Client: The target is a DNA replication protein from Erysipelotrichaceae. Its site mixes greasy side chains and acidic groups with an exposed strand and an arginine-rich loop. How does a nanobody accommodate all of that?

Target: MMRRDEYDILFHSLKQMRLSGMAEELERQFSDPNTDLMCGDERIIRLIRAEMELRHTKKLNRLVKKSNIRYPQASIDSTIEEPSRKLDAATIYKLAECSWIREKRNLIITGLTGAGKSWCACALGMSAMQKMYTVYYDSTEHLLQKLHACINTRELMEKMEELRNFDVLILDDSGLMNFDFDMCRNLFQLIDLREGRASTIIVSQYPVSEWFELFSSHTYADATLDRIMSTAYRLDFQGESLRRK

Starting nanobody: EVQLVESGGGLVQAGGSLRLFCAASGFTFSKSDMAWLRQAPGKRREWVADISSGGDTYYADSVKDRFTISRDNAKNTVSLQMNSLKPEDTAIYFCARVYVVPSLTTQTEEVDFIYWGQGTQVTVSS

Predicted structure:
Amino acid sequence: MMRRDEYDILFHSLKQMRLSGMAEELERQFSDPNTDLMCGDERIIRLIRAEMELRHTKKLNRLVKKSNIRYPQASIDSTIEEPSRKLDAATIYKLAECSWIREKRNLIITGLTGAGKSWCACALGMSAMQKMYTVYYDSTEHLLQKLHACINTRELMEKMEELRNFDVLILDDSGLMNFDFDMCRNLFQLIDLREGRASTIIVSQYPVSEWFELFSSHTYADATLDRIMSTAYRLDFQGESLRRK
Amino acid sequence: EVQLVESGGGLVQAGGSLRLFCAASGFTFSKSDMAWLRQAPGKRREWVADISSGGDTYYADSVKDRFTISRDNAKNTVSLQMNSLKPEDTAIYFCARVYVVPSLTTQTEEVDFIYWGQGTQVTVSS
Repeated sequence: MMRRDEYDILFHSLKQMRLSGMAEELERQFSDPNTDLMCGDERIIRLIRAEMELRHTKKLNRLVKKSNIRYPQASIDSTIEEPSRKLDAATIYKLAECSWIREKRNLIITGLTGAGKSWCACALGMSAMQKMYTVYYDSTEHLLQKLHACINTRELMEKMEELRNFDVLILDDSGLMNFDFDMCRNLFQLIDLREGRASTIIVSQYPVSEWFELFSSHTYADATLDRIMSTAYRLDFQGESLRRK
Repeated sequence: EVQLVESGGGLVQAGGSLRLFCAASGFTFSKSDMAWLRQAPGKRREWVADISSGGDTYYADSVKDRFTISRDNAKNTVSLQMNSLKPEDTAIYFCARVYVVPSLTTQTEEVDFIYWGQGTQVTVSS
């Protein structure tokens, strides 16, 4: 049993060193008579674990706040439980392991059912942040409007660099607006900056061919879609697609 | 400007042959996967064949061993040689710029069409 004066010194020292998770666990151990039944190694392990868990939680909270994620309550389990999605649970748990993020591959989430696609994208984003990946979520229209507002300013390049550096970018509601020439250029630049360096999730209820006609520049349309699709995996929610047999 | 222009369609009797051409412009053809698709009256468009940028070819079961897709990167063209034509082959044939994307939902490779041309009519009489 630690003496009171030894405890007080150690508690304040841990706080000064910004080890508040250890300090709180030390307080719990000092206050709990059952702690006398633990060996010293177990007590130390619990101190370290408490600090690691606190730091993980604090970092996760910062990642979620910065992500702008639409459905922070979304989970893999709730995504799988929707029977209308025809999603294989093993496939979704595999995606939650984030190998596709390490491989810098994109995800294309399409289908006719609507809101379930955004929920799935957000569930995958939450799983990525649990593994300490950085995520940013926006609707495609809103993001392009923000970039357009910065056009011809230094702020545009700063925003592009920020968006380049997220491990996962989720572009939701893709295909709901037409892109003027400046939006086509900005979207292409963003996708090009991320190619081979980071992963992008594209969510849309419309087939990719309808995205092509949204671009006022067919050259930018082809270049942008080429970069998205060349390293993509597809998740199709009750949609139809042409397949090789 | 991105363009795909199909040609070579027409009327042919069953058992005959026809060669379709697609002239492509406005994109880097040599790096692009290309396909032929078709749409019969009252039916959905279906994939017929595709050819990768590297020259690998793939065919629908219904046309395998009868149709041959080829490309000429120097001329920016893709061709479809159609032999032993059947009345069931009657359709509008479209040249398409496509991507072949693995689907995690179906565990198969799916062809995503980016865009296609106006099409050329093929009619096979019995």

Consultant: Mostly through CDR3, which pairs with the target's backbone at R234, covers M229 and Y233, and meets D222 and R244 with opposite charges. Numbering is sequential along each chain and follows no antibody scheme. All structures, and all verdicts on binding, are computed rather than measured. Each mutant is compared with the template, the best design so far.

Client: Binder Q107 hydrogen-bonds to target T91. What does Q107G do?

Consultant: It scores level with the template, which stays. Glycine makes no lasting contact, so that bond appears dispensable.

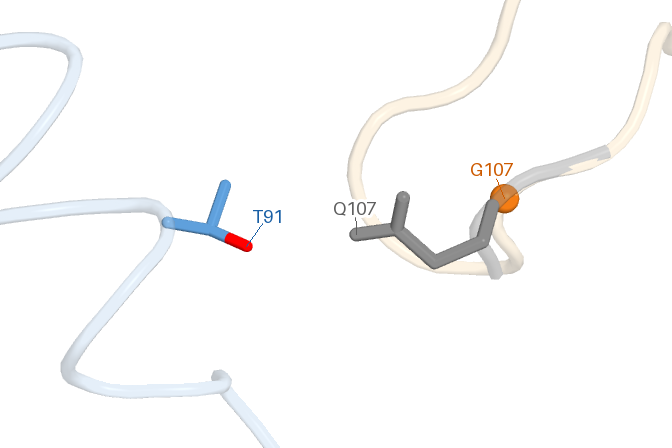
Q107G beside target T91, with the old side chain gray, the new one orange and target residues blue. Each close-up shows one of several predicted models, with close polar atoms joined by dashes; the discussion ignores those that don't recur across predictions.

Client: And Y99F? The tyrosine hydrogen-bonds to target D226 and rests against D226 and M229.

Consultant: This mutant scores above the template and replaces it. Phenylalanine gives up the hydrogen bond, keeps the packing and also reaches target L225. The ring probably matters more than the hydroxyl on this partly greasy helix.

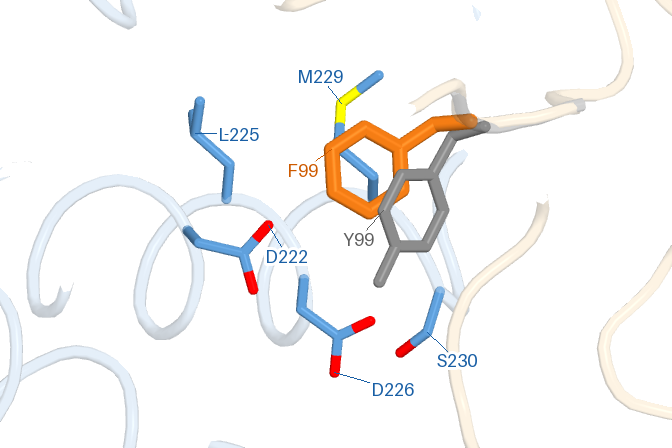
Y99F with target D222, L225, D226, M229 and S230.

Client: What about E109A, where the glutamate forms a salt bridge with target R244?

Consultant: Predicted binding is about the same, so E109 stays. Alanine only grazes the arginine, suggesting that this bridge adds little, perhaps because binder D50 also pairs with R244.

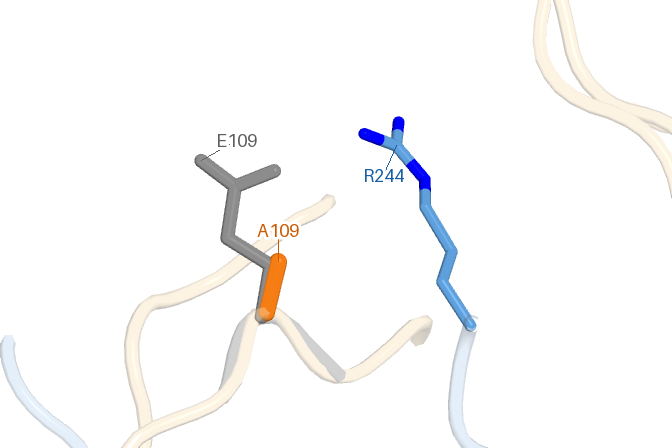
E109A next to target R244.

Client: Binder V101 sits against target M229, A232, Y233 and R234. How does V101L fare?

Consultant: It brings a large predicted loss. The mutant cannot be placed reliably, so its contacts are unknown. Plausibly, the space between helix and strand fits a compact valine but not the longer leucine.

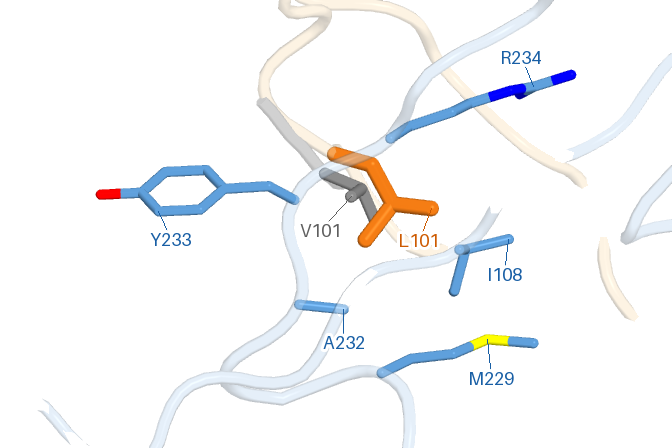
V101L among target M229, A232, Y233 and R234.

Client: Binder F113 leans on target L242. What happens with F113V?

Consultant: A predicted gain, making this the template. Valine only brushes target V208, S209 and L242. However, binder L37 now meets L242, T105 meets target L235, and E109 pairs with the backbone of target R244, while some other packing is lost. Removing the ring may let its neighbours settle better.

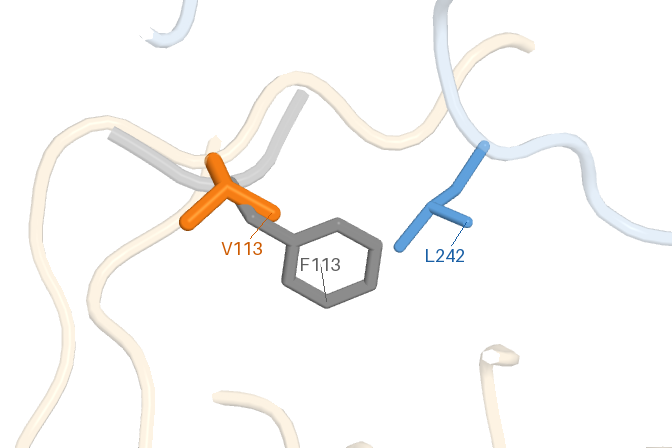
F113V beside target L242.

Client: How about F99N? That ring covers target L225, D226 and M229.

Consultant: The mutant scores far below the template, and no dependable bound arrangement emerges. A small polar amide presumably cannot replace the ring's broad contact with leucine and methionine.

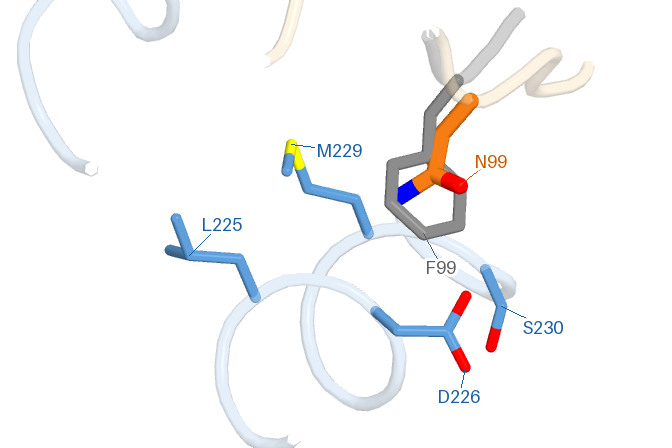
F99N with target L225, D226, M229 and S230.

Client: Binder T105 touches target L235 and F237 and hydrogen-bonds to the backbone of D236. What comes of T105F?

Consultant: Predicted binding falls sharply. Phenylalanine merely skims target D88 and T91, with threonine's contacts gone. Both the added bulk and the missing hydroxyl could be responsible.

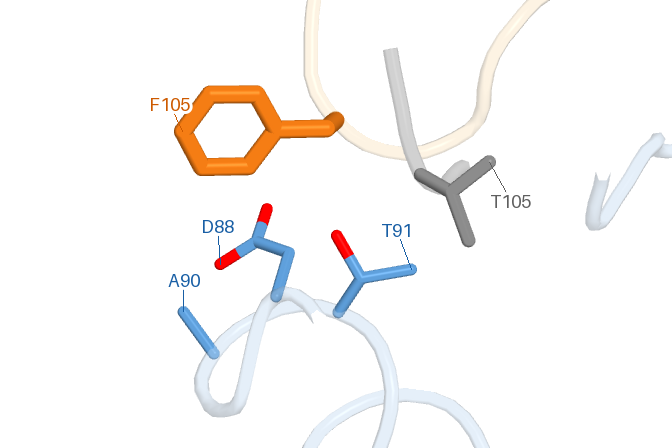
T105F near target D88, A90 and T91, with the old binder laid onto the new pose.

Client: And L104F? The leucine nestles among target T91, L95, Y233 and L235, and its backbone bonds to that of R234.

Consultant: That is a large predicted loss. The ring lies against target K94, L95, W100 and Y233, without the R234 bond, and binder T105 loses its bond to target D236. The larger side chain seems to pull this stretch off the strand.

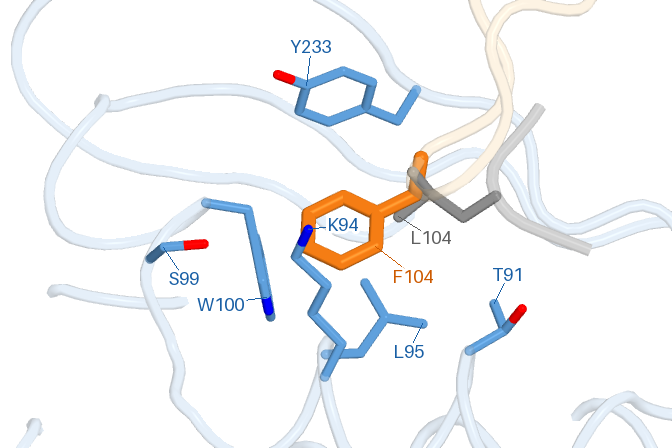
L104F near target K94, L95, W100 and Y233, with the old binder laid onto the new pose.

Client: Binder P102 touches target Y233 and also pairs with the R234 backbone. What does P102I give?

Consultant: It scores below the template. Isoleucine keeps those contacts, but binder V101 loses its packing against target A232, Y233 and R234. Proline's constrained backbone may help shape the loop.

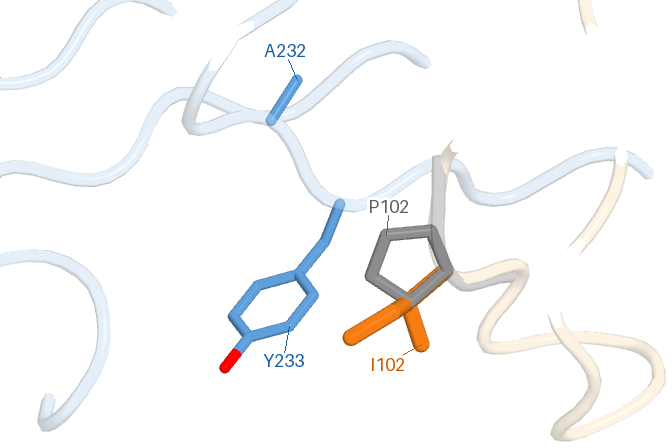
P102I beside target A232 and Y233.

Client: What if that same proline on target Y233 becomes aromatic, in P102Y?

Consultant: This too is a predicted loss. The local contacts survive, while binder L37 leaves target L242 and binder T105 leaves target L235. Both replacements disturb packing elsewhere, which fits a shaping role for proline.

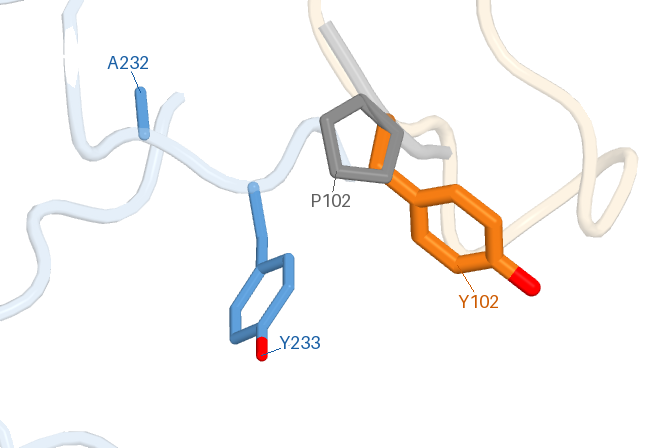
P102Y beside target A232 and Y233.

Client: Binder E110 forms a salt bridge with target R234, touches S241 and lies close to the acidic D236. How does E110V compare?

Consultant: It scores above the template and takes its place. Valine rests against target R234, while binder T108 and E109 gain packing on target R244, with T108 also bonding to its backbone. Relief from the repulsion with D236, along with those new contacts, probably outweighs the lost bridge.

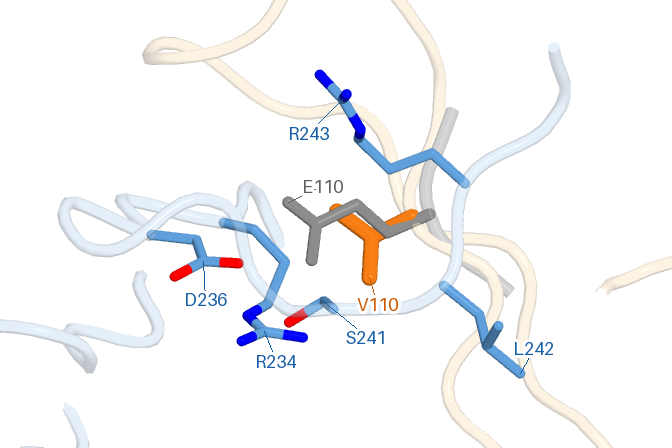
E110V with target R234, D236, S241, L242 and R243.

Client: What about T105P, at the threonine that holds target L235, F237 and the D236 backbone?

Consultant: The predicted loss is large. Proline touches target T91 instead, and binder L104 loses its backbone bond to target R234. Taken with T105F, this suggests that the position needs a small residue able to donate a hydrogen bond, which proline cannot do.

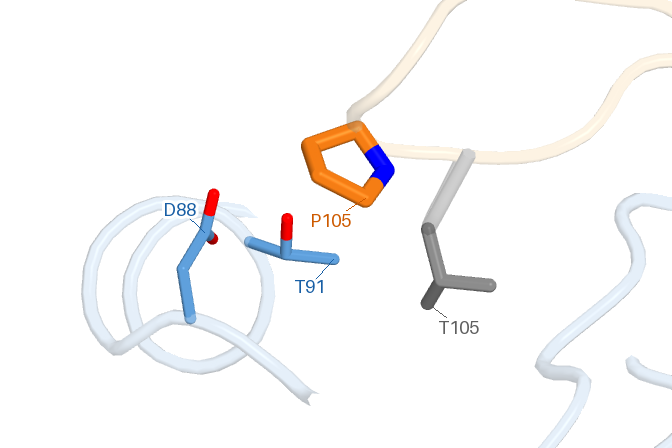
T105P near target D88 and T91, with the old binder laid onto the new pose.

Client: F99Y returns the hydroxyl to the ring lying on target L225, D226 and M229. Where does it land?

Consultant: About even with the template, so F99 stays. Tyrosine regains the D226 hydrogen bond and loses L225. Phenylalanine's earlier advantage may depend on the surrounding sequence; these contacts don't explain the difference.

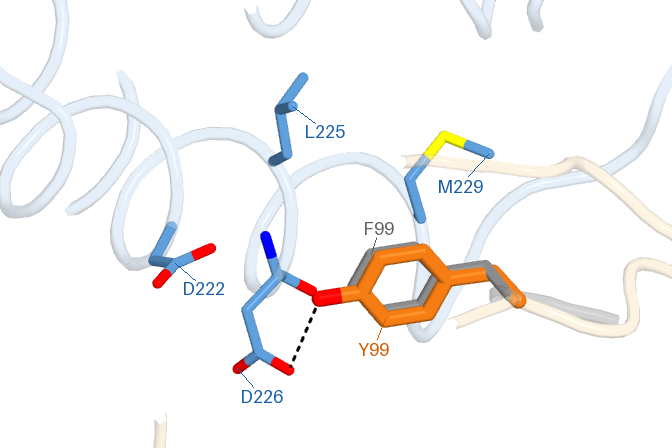
F99Y with target D222, L225, D226 and M229.

Client: In CDR2, binder Y58 lies against target R244. What is the effect of Y58K?

Consultant: There is no clear predicted change, and Y58 is retained. Lysine still touches R244 despite their like charges; binder T108 lets go of that arginine as V111 picks it up. The position appears tolerant, perhaps because binder D50 offsets the charge.

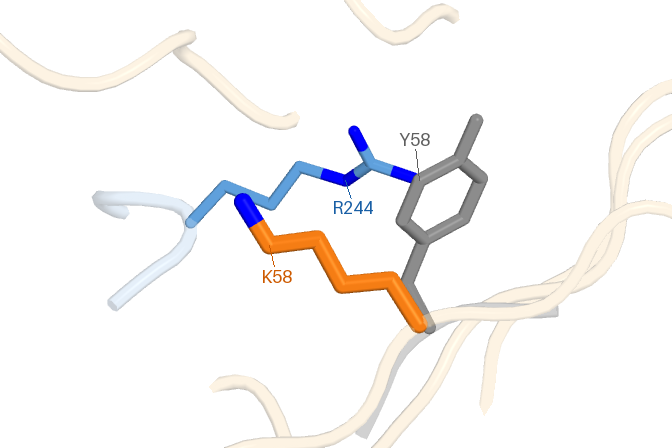
Y58K next to target R244.

Client: And L104F on the template carrying V110? Here the leucine contacts target L95, Y233 and L235 and pairs with the R234 backbone.

Consultant: It scores below the template. The residue keeps the R234 bond, adds a backbone hydrogen bond to target T91, and touches T91, K94, L95 and Y233. In both backgrounds phenylalanine misses target L235, so leucine's shape likely fits better.

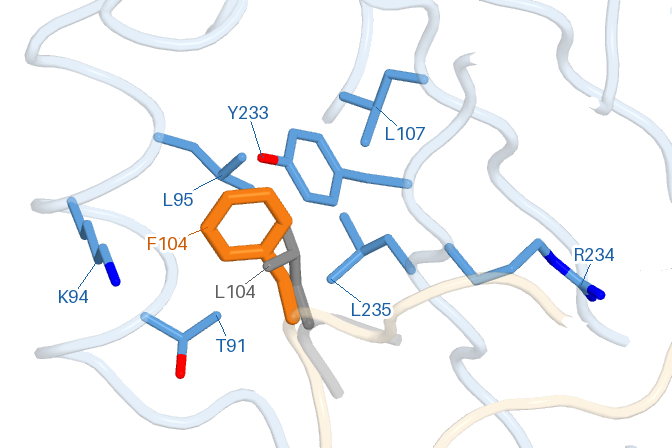
L104F among target T91, K94, L95, Y233, R234 and L235.

Client: Which design ranks highest overall?

Consultant: The one carrying Y99F, F113V and E110V. It scores far above the start, and its interface is predicted with confidence.

Its sequence: EVQLVESGGGLVQAGGSLRLFCAASGFTFSKSDMAWLRQAPGKRREWVADISSGGDTYYADSVKDRFTISRDNAKNTVSLQMNSLKPEDTAIYFCARVFVVPSLTTQTEVVDVIYWGQGTQVTVSS

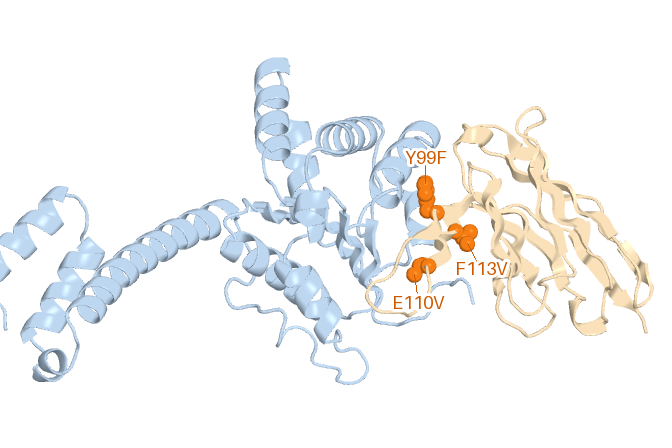
The whole final complex, with the target pale blue, the binder pale orange and side chains that differ from the start as orange spheres.

Client: So what does this target want from a binder?

Consultant: The predictions favor a CDR3 fitted closely to the target strand from A232 to D236. On the binder, that means compact V101, rigid P102, aliphatic L104 and small, hydrogen-bonding T105. They also favor an aromatic ring at 99 against the target's helix, with phenylalanine matching or beating tyrosine. Valine is preferred over glutamate at 110, near target D236, and over phenylalanine at 113. Binder positions 58, 107 and 109 each tolerate the change tried.

They argue against extra bulk at 101, 104 or 105, proline at 105, replacing the proline at 102, and a small polar residue at 99. Charged as this site is, predicted binding seems to depend more on shape and backbone pairing than on the salt bridges these mutants remove.